Engineer: The target is a universal stress protein from Desulfomonile tiedjei: MLTPNRILYCSDFSENSERAGRIALSYARTFEADLLVVNVINIRFLQHPALIGLPVYGDAVDSVEKRAEEQLREISERFKRQMPAVQTFSRKGIPGEEILKLAEEQSVDLIIMGTHGRTGLSHLLVGSTAEHVVRMAKCPVLTVKSQD

The starting design is a 72-residue minibinder: DNDNELNFTDEQIKAIYLFAVKEVRKAIANGEDLTDEKIKELHEKEFPDFDLTEKDFEDLAYMVYMIYLALR

Predicted complex (target, then binder):
């Protein structure tokens, strides 16, 4: 039997992700585990080299970086009220890959995330990020379903 | 191995992006929400031959949202 010592909460700032965060905070407090928060800026389309110089592109890149920083700060402030030692991480890349890299780097022993990110394309299907993390993670993954 | 690479030419990527900018501008002008489901529907109709996967649509929806934040 294994109780977690270091929990990674993965946030894409969606409502589904927020529910996962509440569970992660509750678990971290209950088990007296370290709590880490990560957001990954998805660069698969957005920062593709072919887009350089196209309308809106520079502003879109700048806007996503600024928004992610602000939203992680807001999460950090909320979580620190109950867990002063919470750590936050911002990454750029392919979300599933960056989550797995961080989990290994930080010796995470439980990952908590939503089943769907912002897309919500199917309430019955696990989104591609969660599917990838569940398949490849070396530790347990707790996926939080959206409410129907 | 993974499916992180986009399987499109530079011209196809530009077309997908420019169409997204156009649709975001229309949605803002009309005061309409551009849901992830609508984005998928619009791109499937515009680019039926591009073989966009579910992962492509998830990542596309993210890009569209970021374009919206820049334009709003």
């Amino acid at each position: 039997m294994l109780t977690p010592n270091r929990i990674l909460y993965c946030s894409d700032f969606s409502e589904n992700s927020e529910r996962a965060g509440r569970i992660a905070l509750s678990y971290a407090r209950t088990f007296e585990a370290d709590l880490l928060v990560v957001n990954v800026i998805n660069i698969r389309f957005l920062q593709h080299p072919a887009l350089i110089g196209l309308p809106v592109y520079g502003d879109a890149v700048d806007s996503v970086e600024k928004r992610a920083e602000e939203q992680l700060r807001e999460i950090s402030e909320r979580f620190k009220r109950q867990m002063p030692a919470v750590q936050t991480f911002s990454r750029k890349g392919i979300p599933g890959e960056e989550i797995l890299k961080l989990a290994e780097e930080q010796s995470v022993d439980l990952i908590i995330m939503g089943t769907h990110g912002r897309t919500g394309l199917s309430h019955l299907l696990v989104g591609s990020t969660a599917e990838h993390v569940v398949r490849m993670a070396k530790c347990p993954v707790l996926t939080v379903k959206s409410q129907d | 191995d993974n499916d992180n690479e986009l399987n499109f030419t530079d011209e196809q990527i530009k077309a997908i992006y420019l169409f997204a900018v156009k649709e975001v501008r229309k949605a803002i002008a009309n005061g309409e929400d551009l849901t992830d489901e609508k984005i998928k529907e619009l791109h499937e109709k515009e680019f039926p031959d591009f073989d966009l996967t579910e992962k492509d649509f998830e990542d596309l929806a993210y890009m569209v949202y970021m374009i919206y934040l820049a334009l709003r």

How does it sit?

Analyst: All the structures and outcomes here are computed predictions, not assay results. The binder's first helix lies along the target's F45–Y57 stretch. Its third helix presents acidic side chains to target N42, R44 and S128, then runs on toward target V64 and R67. Its N-terminal loop reaches target R44, I94 and E97.

Engineer: The first trial is Y65E. Is it a downgrade from the starting design, our parent?

Analyst: No, essentially a lateral move in the predictions, so the parent stays. Tyrosine rests against target R118, while glutamate forms salt bridges with target R67 and R118. The new charge pairs may only offset the lost ring contact.

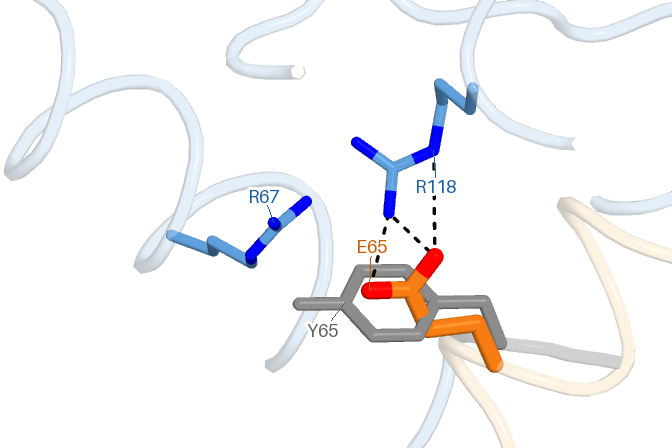
Y65E beside target R67 and R118, with the old side chain gray, the new one orange and target residues blue. These views use one predicted model apiece and draw its polar contacts as dashes; the text goes by what most predictions agree on, which may be fewer bonds.

Engineer: Does F8K+Y17S weaken binding?

Analyst: Yes, it is predicted to. Binder Y17 lies against target L51, L54 and Y57 and hydrogen-bonds to the backbone of P55 and Y57. Little serine keeps only the L51 contact. Position 8 merely grazes the target either way, so the missing tyrosine is the likelier cause.

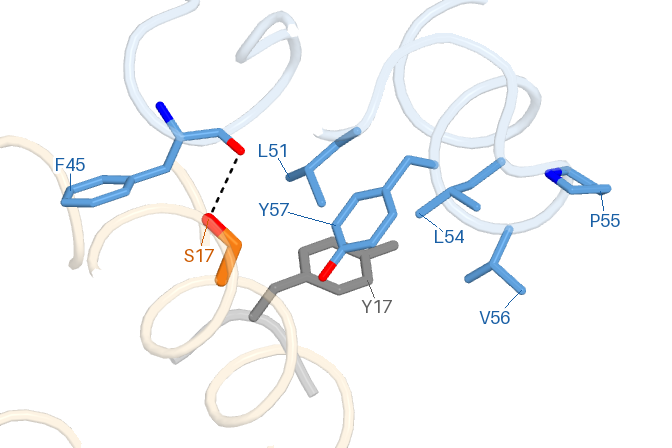
Y17S with target F45, L51 and L54 through Y57.

Engineer: Should D51G be avoided?

Analyst: No, it boosts predicted binding and becomes the parent. Neither side chain holds a lasting contact from this loop position. Elsewhere, binder D1 gains a salt bridge to target R135 and binder Y17 reaches target L46, while binder D36 loses its bridge to target R118. Glycine may let the loop relax, but the contacts offer no direct explanation.

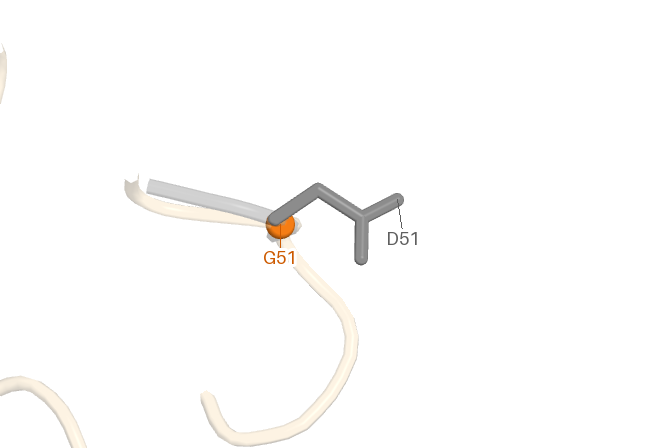
D51G, with no target residue near enough to draw.

Engineer: Weaker or stronger: the binder with E54Q?

Analyst: Neither, as modelled, and the parent stays. Glutamate makes no consistent contact, and glutamine only brushes target L121 and S122. The charge here seems to matter little.

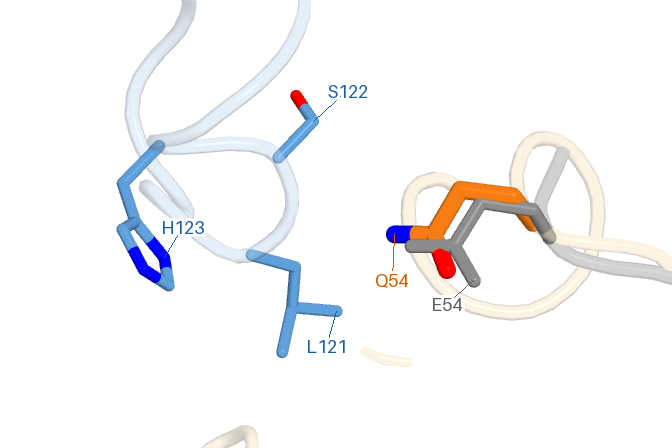
E54Q near target L121, S122 and H123.

Engineer: Is E5A+D56N an upgrade over the parent?

Analyst: No, it's a predicted downgrade. Binder E5 loses its backbone hydrogen bond to target R44. Binder D56 forms a salt bridge with that arginine and touches target F45, whereas neutral asparagine does neither. Both swaps plausibly loosen the hold on R44.

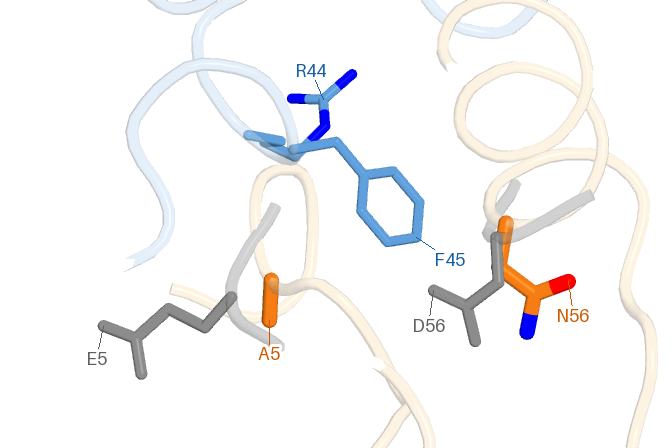
D56N and E5A beside target R44 and F45.

Engineer: Is E5Q+D59E favourable or unfavourable?

Analyst: Unfavourable, by prediction. Glutamate at binder position 59 keeps aspartate's contacts with target N42, R44 and F45. However, Q5 lacks the backbone bond to target R44, and binder N4 loses its hydrogen bond to target E97. Either a shifted loop or the longer acid could be responsible.

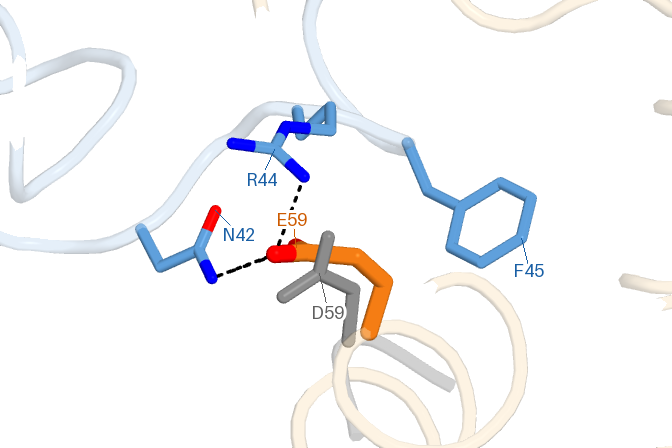
D59E with target N42, R44 and F45.

Engineer: Should F8L+L18F be considered a downgrade?

Analyst: Yes, a computed downgrade. Binder position 8 gives up its light touch on target F45 and H48, and F18 meets the same target L54 and P55 as leucine does. Binder K14 and Y17 lose contacts with target L54 and L46 respectively, so the larger ring may be nudging its neighbours.

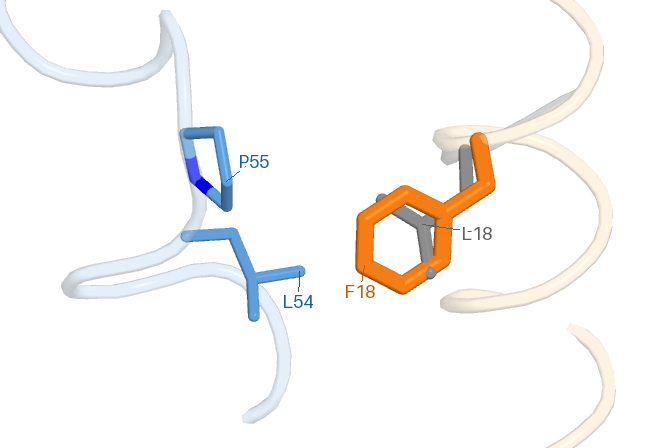
L18F against target L54 and P55.

Engineer: Does D3Y+A61P weaken binding?

Analyst: No, it strengthens predicted binding, and both swaps enter the parent. Binder D3 sits near the like charge of target E131. Tyrosine removes that pairing, settles against target I94, G96, E97, S128 and H132, and hydrogen-bonds to the G96 backbone. Proline adds a contact with target T119 that alanine lacks. The tyrosine looks like the larger contribution, though neither swap is tried alone.

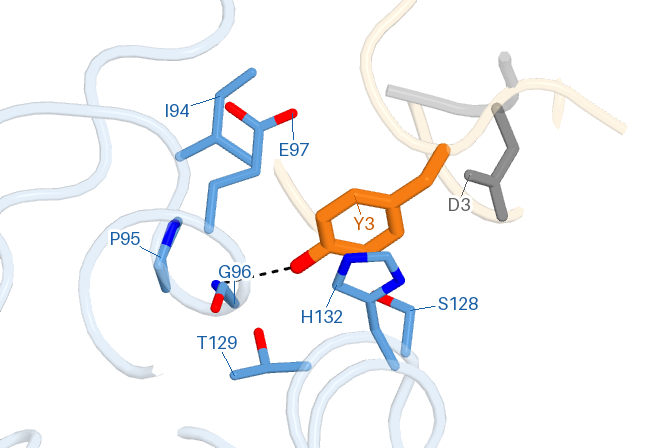
D3Y among target I94 through E97, S128, T129 and H132.

Engineer: Should L69F be avoided?

Analyst: Yes, predicted binding drops sharply. Leucine nestles against target S63, V64 and R67, but phenylalanine keeps only R67. Binder M66 also loses target I43 and A60. The rigid ring probably fits poorly against this target helix.

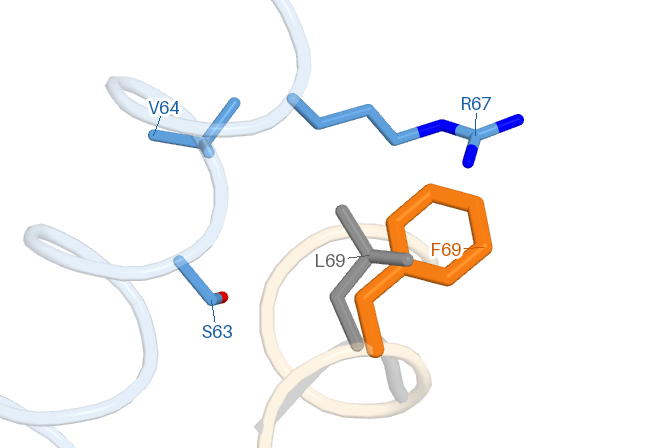
L69F beside target S63, V64 and R67.

Engineer: Weaker or stronger with Y62D+M66A?

Analyst: Stronger in the model, and this becomes the parent. Binder Y62 leans on target N42, R118 and T119 and bonds to the R118 backbone. Aspartate instead hydrogen-bonds to N42 and forms a salt bridge with R118. At binder position 66, alanine keeps methionine's contacts with target A60 and V64 but gives up I43 and L46. Better charge pairing, less crowding or both could explain the gain.

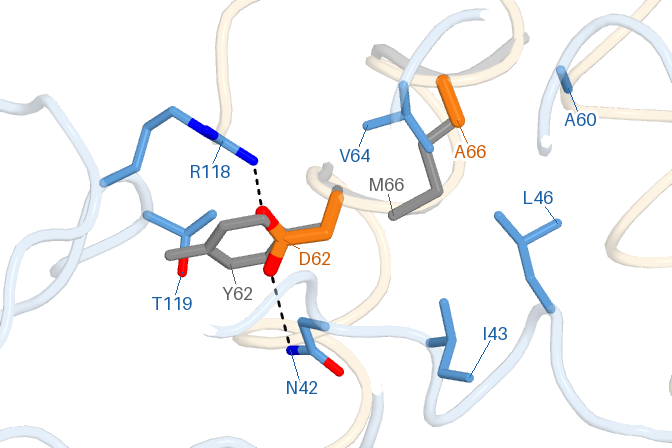
M66A and Y62D with target N42, I43, L46, A60, V64, R118 and T119.

Engineer: Is E5R+L69F an upgrade?

Analyst: No, a downgrade is predicted. Arginine preserves binder position 5's backbone bond to target R44, though it brings a like charge nearby. F69 again loses target S63 and V64. Given its earlier result alone, phenylalanine is the main suspect.

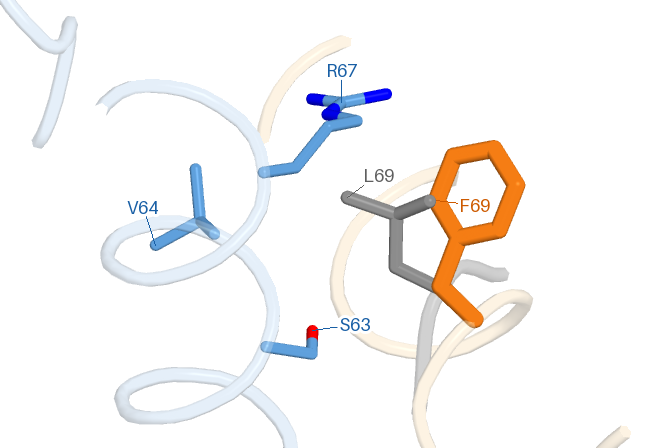
L69F with target S63, V64 and R67.

Engineer: How does E54M+Y65I look, favourable or unfavourable?

Analyst: Strongly unfavourable for predicted binding. Binder position 54 still just brushes target L121, and isoleucine touches target R118 as tyrosine does. Elsewhere, binder Y17 and M63 lose target L46, and binder R72 approaches the like-charged target R67. Branched, nonpolar isoleucine may suit these arginines less than tyrosine or glutamate, but the swapped residues' own contacts don't explain so large a fall.

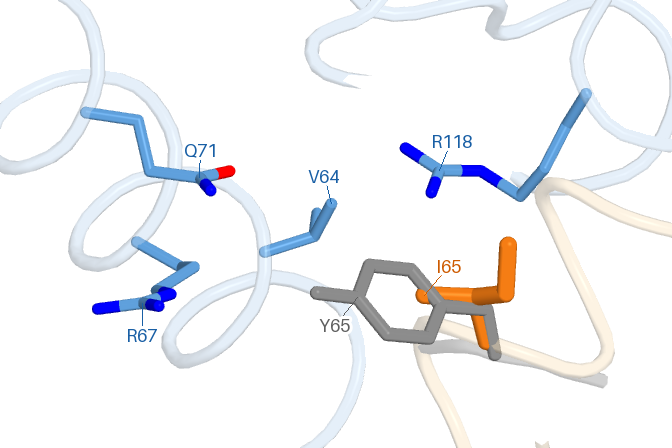
Y65I near target V64, R67, Q71 and R118.

Engineer: Would you call N4K+D56E a downgrade?

Analyst: Yes, a large one in the predictions. Lysine stays against target I94 but loses asparagine's hydrogen bond to target E97. Glutamate keeps the charge of binder D56, yet loses the salt bridge to target R44 and hardly reaches F45. With the earlier D56N pair, this suggests that both length and charge matter, though each comes with a second swap.

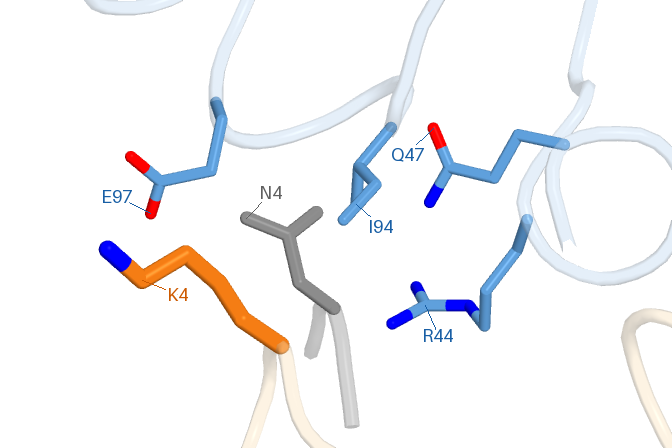
N4K with target R44, Q47, I94 and E97.

Engineer: Does D1Y+E58Y weaken binding?

Analyst: Yes, greatly, as modelled. Binder position 1 trades its salt bridge to target R135 for contact with target R44 and G93. Y58 still touches target S128 but loses glutamate's hydrogen bonds to its side chain and backbone. Binder Y3 also slips off target I94, E97 and H132. The rings apparently cannot replace these polar anchors.

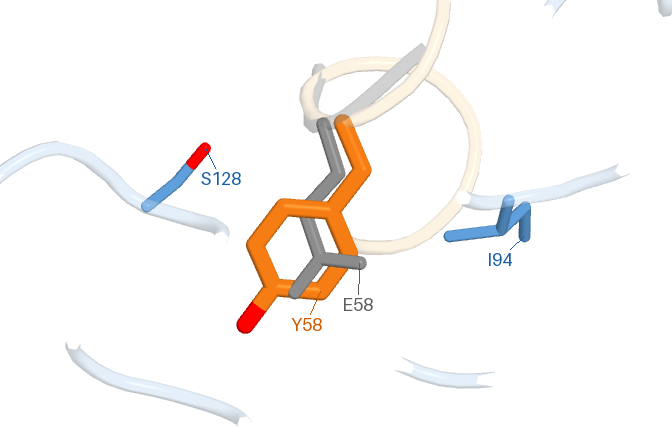
E58Y near target I94 and S128, with the old binder laid onto the new pose.

Engineer: Should E58K+D59I be avoided?

Analyst: Yes, computed binding falls steeply. Lysine also fails to keep the hydrogen bonds to target S128. Isoleucine retains target F45 but loses aspartate's hydrogen bond to target N42 and salt bridge to R44. Removing both acids and adding a positive charge probably suits this arginine-bearing surface badly.

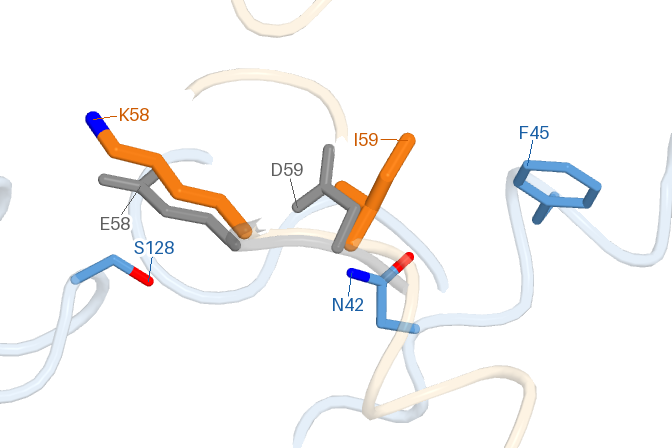
E58K and D59I with target N42, F45 and S128, the old binder laid onto the new pose.

Engineer: Weaker or stronger with A66V?

Analyst: Much weaker, by prediction. Valine keeps alanine's contacts with target A60 and V64 and adds L46, but binder D56 loses its bridge to target R44 and binder K55 its bond to target S128. Since long, flexible methionine is accommodated in earlier parents, valine's branching near the backbone may be what displaces the helix.

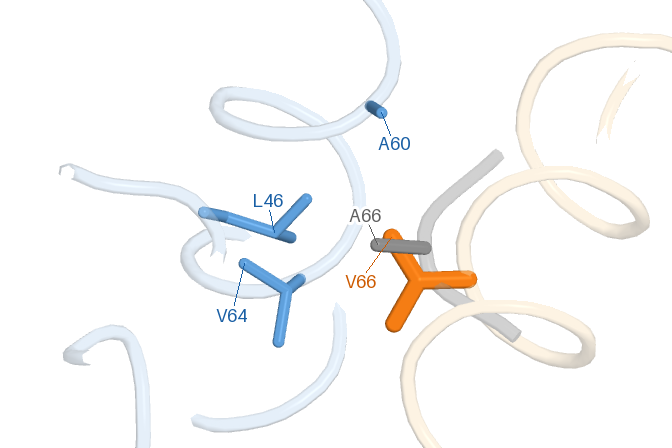
A66V against target L46, A60 and V64.

Engineer: Is L60E an upgrade?

Analyst: No, it's a large predicted downgrade. Leucine lies against target F45, while glutamate leaves that ring and only skims target N42. Binder Y17 also loses target L46. Despite the nearby target R44, this position seems to need a hydrophobic side chain.

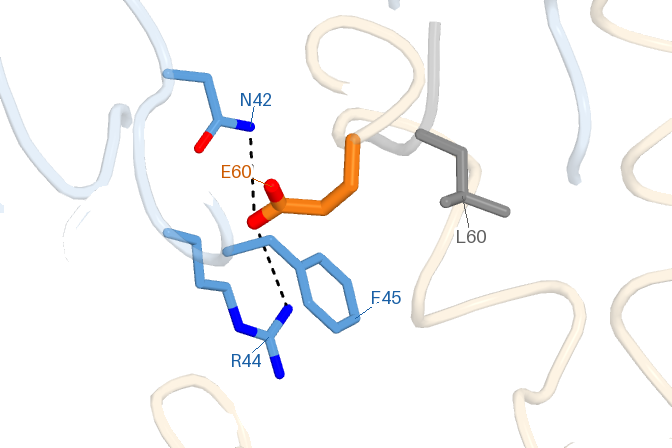
L60E near target N42, R44 and F45, with the old binder laid onto the new pose.

Engineer: Which design comes out best overall?

Analyst: The one carrying D3Y+D51G+A61P+Y62D+M66A, which is predicted to bind far better than the start, with a confidently modelled interface: DNYNELNFTDEQIKAIYLFAVKEVRKAIANGEDLTDEKIKELHEKEFPDFGLTEKDFEDLPDMVYAIYLALR

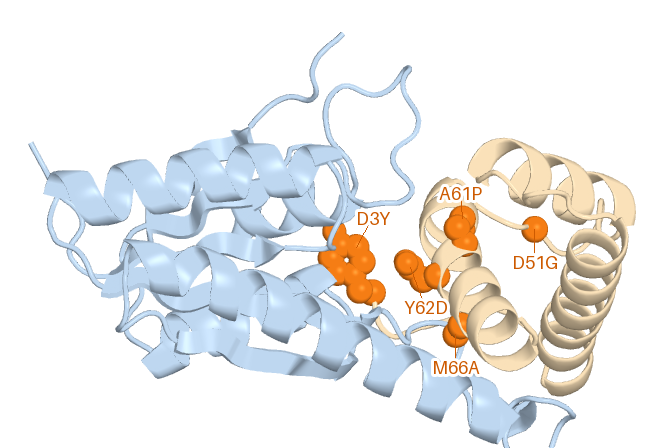
The final complex, with the target pale blue, the binder pale orange and side chains that differ from the start as orange spheres.

Engineer: So what does this target want from a binder?

Analyst: The predictions favor a hydrophobic cover for target F45, L46, L51 and L54, supplied by binder residues including L6, F8, I13, Y17, L60 and M63. Binder Y17 also bonds to the target backbone, and Y3 fits between target I94 and H132.

Beside that patch, they favor well-placed acids: binder D56 and D59 for target R44, D62 for target N42 and R118, and E58 for target S128. Much of this evidence comes from paired swaps, so individual contributions remain uncertain. Against the target helix bearing A60 and V64, they favor alanine at binder position 66 and leucine at 69, with glycine at 51 away from the interface.

They disfavor removing or lengthening the acids around target R44, shrinking binder Y17, and placing glutamate at binder position 60, valine at 66 or phenylalanine at 69. An added contact is no guarantee of better predicted binding when existing anchors slip.